Engineer: An arginine sits directly after two acidic residues in a helix of our target, a Nocardioides (S)-ureidoglycine aminohydrolase cupin domain-containing protein. The binder is a nanobody, numbered sequentially along its chain rather than by an antibody scheme.

Target: MARQPTILEPVCTRGTPETQGDTPVNTAHFDDVAWPEAEPIADERVVSGSPQANTVVLYKDEHSELGLWQISPGEFTTVHQGYVESVTIASGRGRLVHDDGTVIELGPGSVAVLEEGWAGRWVVEETIVKSYAVITVGA

Starting nanobody: QVQLQESGGGLVQAGGSLRLSCAASGNTFLIFSFGWYRQAPGKEREFVAGILGSYTNYADSVKGRFTISRDNAKNTVYLQMNSLKPEDTAVYYCAASNVIGVISYWGQGTQVTVSS

How do they meet?

Analyst: Every structure and outcome here is computed, with no experimental confirmation. The arginine is target R45, following D43 and E44. Binder S33, Y37 and F47 meet that acidic pair, while CDR2's L52 and Y55 lie against target T77 and V79. CDR3 reaches target E39, A42 and W69. Each candidate is made from, and compared with, the incumbent, the best design so far.

Engineer: What happens with G35->A, I51->V and I103->A?

Analyst: Binder G35 and I51 graze target E44, and I103 rests on target A42. Together the edits are expected to hurt, so the starting design stays. No reliable pose emerges, which leaves the cause unexplained.

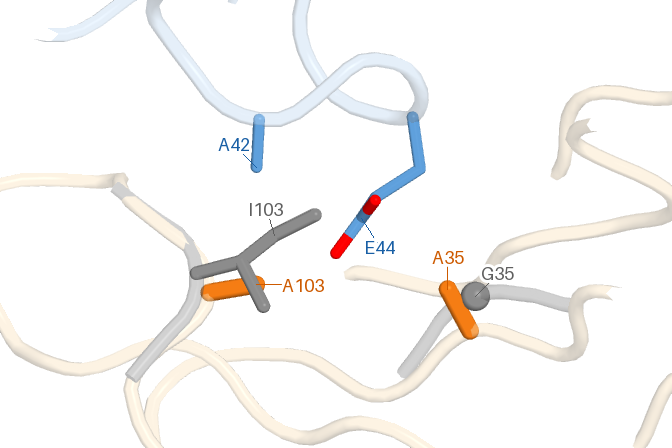
I103->A and G35->A near target A42 and E44, with old side chains gray, new ones orange and target residues blue. Throughout, dashed lines are the polar contacts of just the one model drawn; the text goes by what most predictions agree on, which may be fewer bonds.

Engineer: How about N57->R in CDR2 with V102->T in CDR3?

Analyst: N57 only skims target D43, E44 and V46, while V102 leans on target E39. Predicted affinity is much higher, and this becomes the incumbent. R57 lies against D43 and E44 and hydrogen bonds to the D43 backbone. T102 stays on E39, though binder Y37 loses its hydrogen bond to E44. A long, positive side chain plausibly suits the acidic pair, but the two edits share the credit.

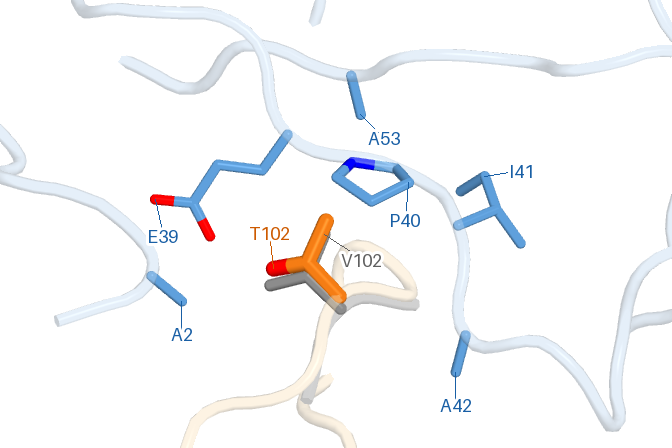
V102->T with target E39, P40 and A42.

Engineer: And F32->W with Y55->R?

Analyst: F32, in CDR1, touches target Y83. Y55 lies along target T77, V79 and D99, hydrogen bonding to D99 and the G120 backbone. This candidate has lower predicted affinity and is dropped. W32 adds contact with target H80, and R55 forms a salt bridge with D99 but gives up V79 and G120. Losing the tyrosine's fit may outweigh the new contacts, although either edit could be responsible.

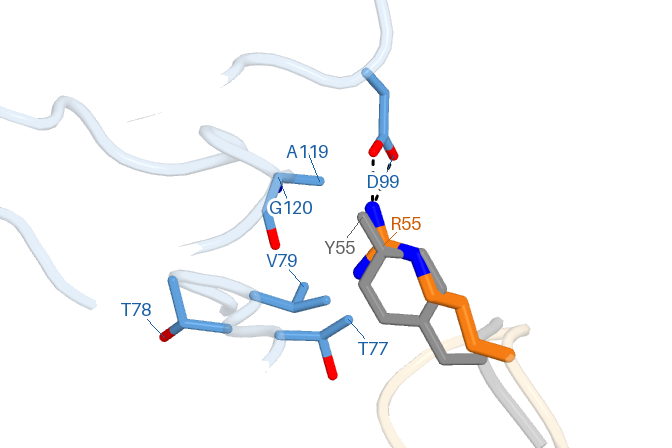
Y55->R among target T77, V79, D99 and G120.

Engineer: What does G50->Y do alone?

Analyst: G50, in CDR2, makes only glancing contact with target E44. The edit is expected to hurt badly, so glycine stays. The variant has no dependable pose, but one inference is that a ring cannot fit so close to the target helix.

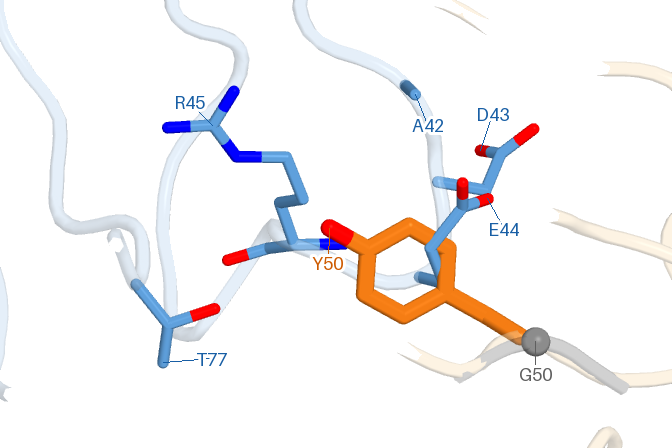
G50->Y laid onto the earlier design's pose, near target D43, E44 and R45.

Engineer: Suppose F29->L, R57->L and I103->V come together.

Analyst: Binder F29 contacts target E62, R57 holds the acidic pair, and I103 meets target A42. Predicted affinity falls sharply, and none of the edits is kept. The binder's placement is uncertain. Leucine cannot supply arginine's charge or side-chain hydrogen bond, which may matter, but the other edits cloud that reading.

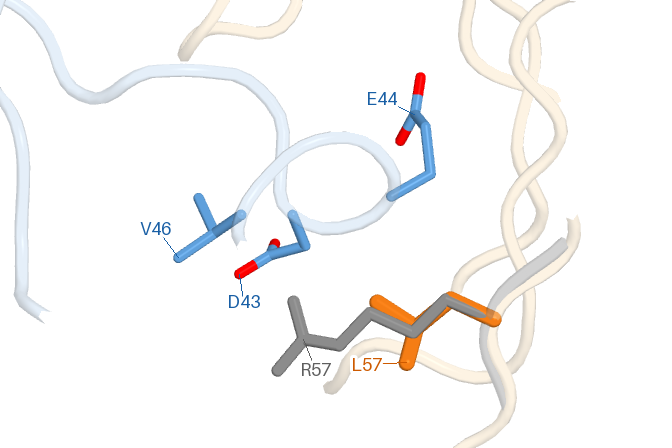
R57->L overlaid on the earlier design's pose, with target D43, E44 and V46.

Engineer: What about F32->D?

Analyst: The incumbent's phenylalanine sits against target Y83. Replacing it is expected to help greatly, and D32 joins R57 and T102 in the incumbent. The aspartate forms a salt bridge with target R45 and a hydrogen bond to Y83, while still touching that tyrosine. Binder S97 and the N98 backbone also gain hydrogen bonds to R45. The carboxylate probably both answers the arginine's charge and holds it where CDR3 can reach it.

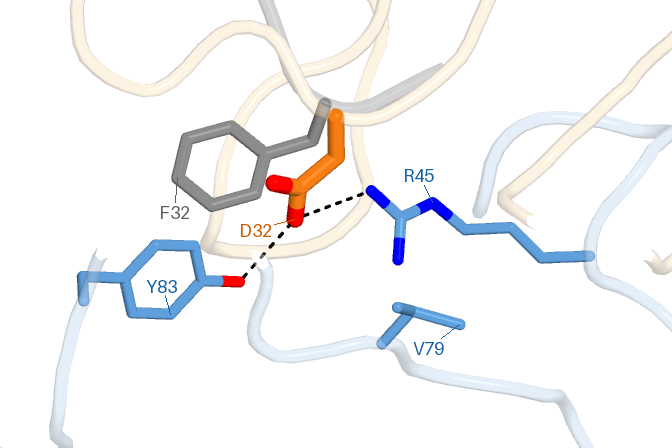
F32->D beside target R45, V79 and Y83.

Engineer: How does S97->E fare?

Analyst: S97, in CDR3, hydrogen bonds to target R45. With glutamate, predicted affinity is far lower, and the incumbent stands. There is no trustworthy pose to inspect. The longer side chain may crowd the space, or its charge may repel binder D32, which already pairs with that arginine.

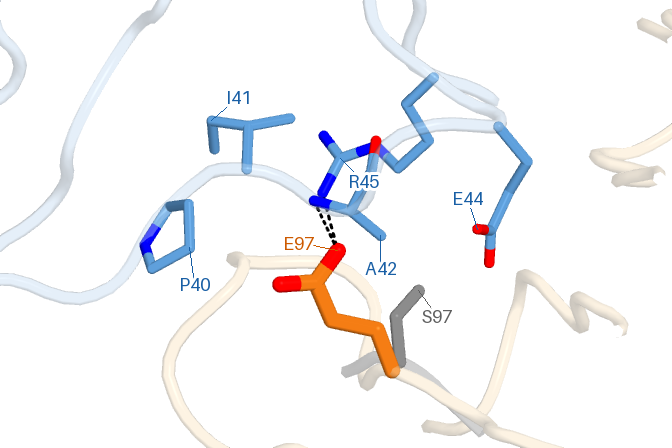
S97->E near target A42, E44 and R45.

Engineer: And T102->W?

Analyst: T102 rests on target E39. Tryptophan is expected to hurt considerably and is not carried forward. It keeps E39 and reaches target A53, N54 and T55, but binder R57 loses its packing against target D43. The bulky ring may shift the binder on the helix, so touching more residues need not mean fitting better.

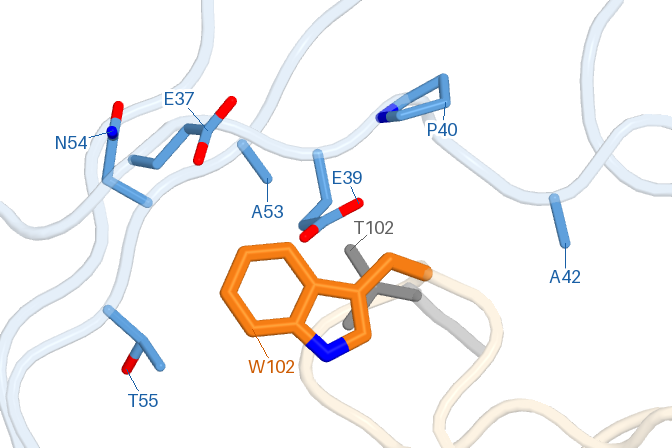
T102->W with target E39, A53, N54 and T55.

Engineer: What follows from L52->A?

Analyst: Binder L52 nestles among target R45, T77, T78 and V79. Predicted affinity drops steeply, so leucine remains. Alanine only just reaches R45, T77 and V79. Leucine's branched, nonpolar side chain likely fills a space that a methyl group leaves open.

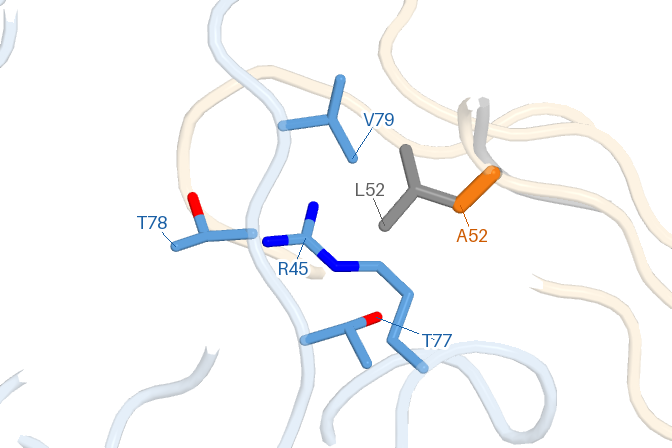
L52->A among target R45, T77, T78 and V79.

Engineer: What about D32->Y?

Analyst: D32 has the salt bridge to target R45 and the hydrogen bond to target Y83. The candidate's predicted affinity is much lower, and aspartate stays. Tyrosine touches target R45 and V79 and hydrogen bonds to T78 and the V79 backbone, but the salt bridge goes, as do binder F29's contacts with target E62, H63 and T136. Since phenylalanine also trails aspartate, this position seems to prefer a compact negative group to a ring.

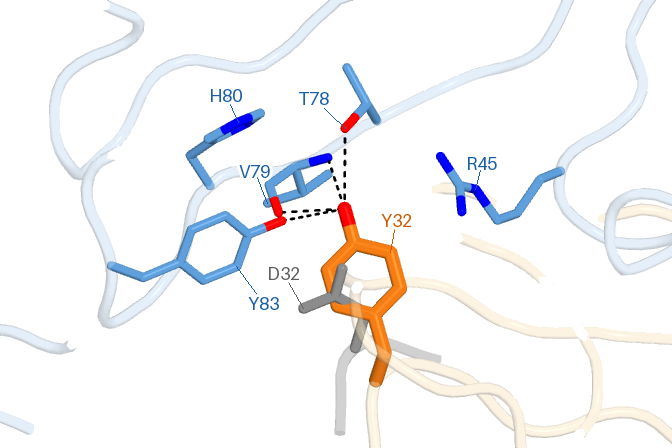
D32->Y beside target R45, T78, V79 and Y83.

Engineer: And G50->A paired with Y55->R?

Analyst: G50 brushes target E44, and Y55 spans target T77, V79, D99 and G120. The pair is expected to hurt severely and is discarded. No reliable pose shows why. Both candidates containing R55 lose ground, as do both that enlarge G50, so either edit or both could be at fault.

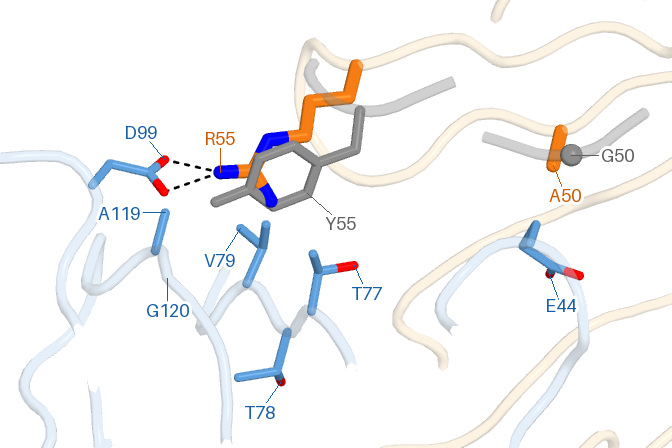
Y55->R and G50->A with target E44, T77, V79 and D99.

Engineer: How does R57->H compare?

Analyst: R57 lies against target D43 and E44 and bonds to the D43 backbone. Predicted affinity is lower with histidine, so arginine is retained. H57 keeps only the E44 contact. Histidine is shorter and mostly neutral, and this isolated edit suggests that arginine's reach and charge matter here.

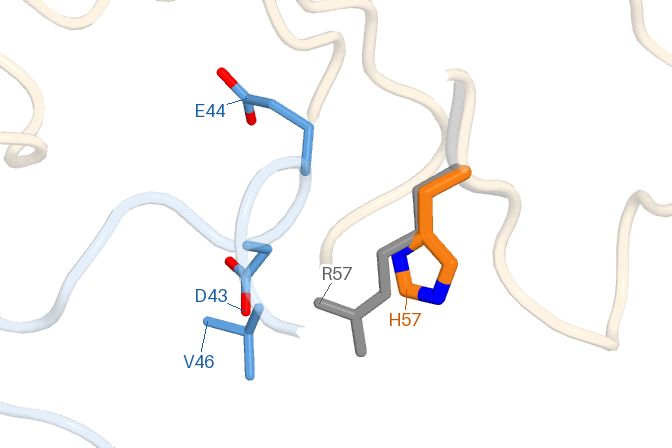
R57->H near target D43, E44 and V46.

Engineer: Take F29->D, L30->P and R57->W together.

Analyst: In the incumbent, F29 touches target E62, H63 and T136, L30 touches target Y83, and R57 covers the acidic pair. Predicted affinity is far lower, and the incumbent is unchanged. Without a credible pose, the cause stays open. Aspartate could repel E62, proline could distort CDR1, and tryptophan removes a positive charge.

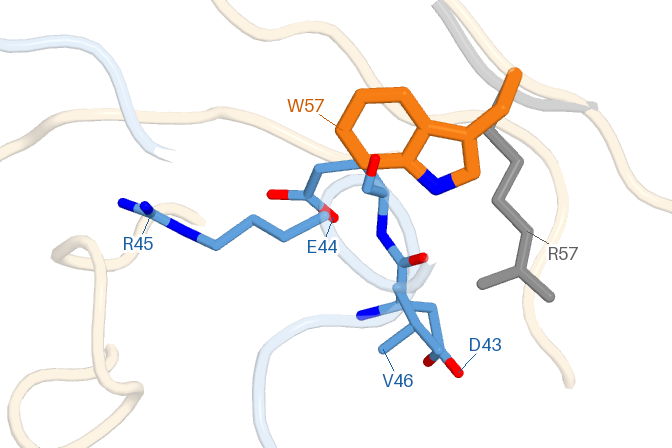
R57->W placed on the earlier design's pose, with target D43, E44, R45 and V46.

Engineer: What of F29->Y, G53->M and R57->D?

Analyst: F29 and R57 start with those same contacts, and binder G53 grazes target V79. These edits are expected to hurt a great deal and are left behind. The nanobody adopts a different pose: Y29 moves to target G15, T16, P17 and V57, M53 meets target H63, S64 and T136, and D57 hydrogen bonds to target Q81. An acid facing the acidic pair, or added bulk at binder position 53, could disfavor the earlier arrangement.

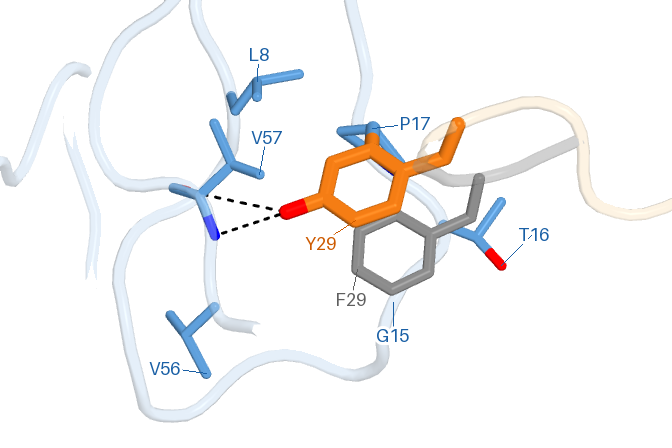
F29->Y with the old binder laid onto the new pose, near target G15, T16, P17 and V57.

Engineer: And F29->T, S97->A and I100->T?

Analyst: F29 lies against target E62, H63 and T136, and S97 bonds to target R45. I100 touches target T55, W69 and Y132, with its backbone bonded to W69. Predicted affinity is higher, making this the incumbent. Binder T29 and N27 hydrogen bond to the E62 backbone. A97 bonds to R45 through its own backbone, and binder S33 gains a bond to R45 too. T100 leaves T55 but keeps W69 and Y132. The new polar contacts may outweigh the lost packing, though no single edit can be credited.

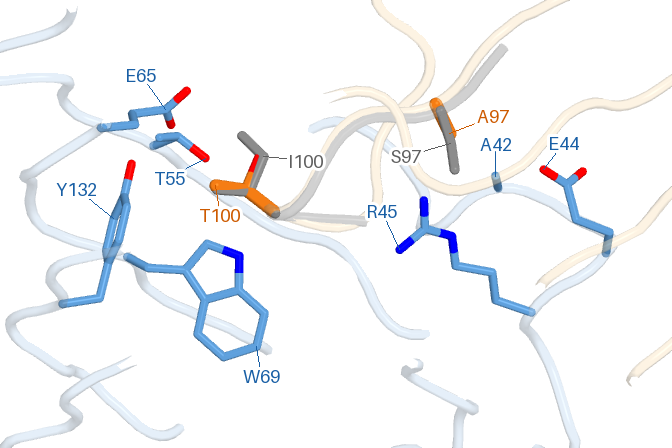
I100->T and S97->A with target R45, T55, W69 and Y132.

Engineer: Which design is best overall?

Analyst: That one, with predicted affinity far higher than at the start. It carries F29->T, F32->D, N57->R, S97->A, I100->T and V102->T.

Final nanobody: QVQLQESGGGLVQAGGSLRLSCAASGNTTLIDSFGWYRQAPGKEREFVAGILGSYTRYADSVKGRFTISRDNAKNTVYLQMNSLKPEDTAVYYCAAANVTGTISYWGQGTQVTVSS

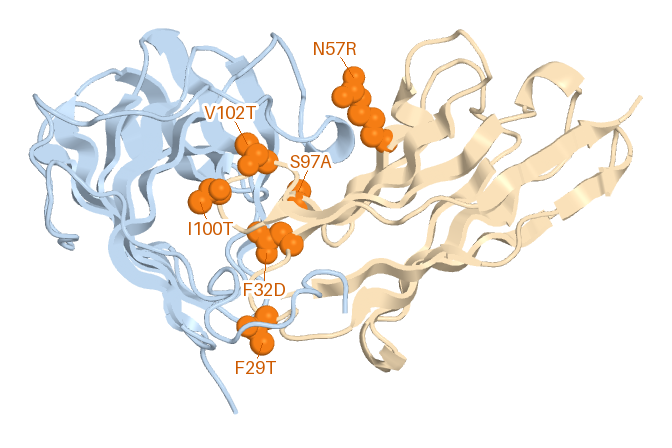
The whole final complex, with the target pale blue, the binder pale orange and side chains that differ from the start as orange spheres.

Engineer: So what does this target want from a binder?

Analyst: The predictions favor complementary charges around its helix: aspartate at binder position 32 for target R45 and Y83, and arginine at 57 for target D43 and E44. They also favor leucine's nonpolar bulk at 52, between target R45 and the strand holding T77 to V79. Single edits support all three. Tyrosine at binder position 55, threonines at 29 and 100, and alanine at 97 belong to the favored design, but their evidence comes only from combined edits.

The predictions disfavor rings at binder positions 32, 50 and 102, trimming 52 to alanine, and replacing the arginine at 57. Position 97 appears to need a small, uncharged residue, so a second acid beside target R45 is best avoided there.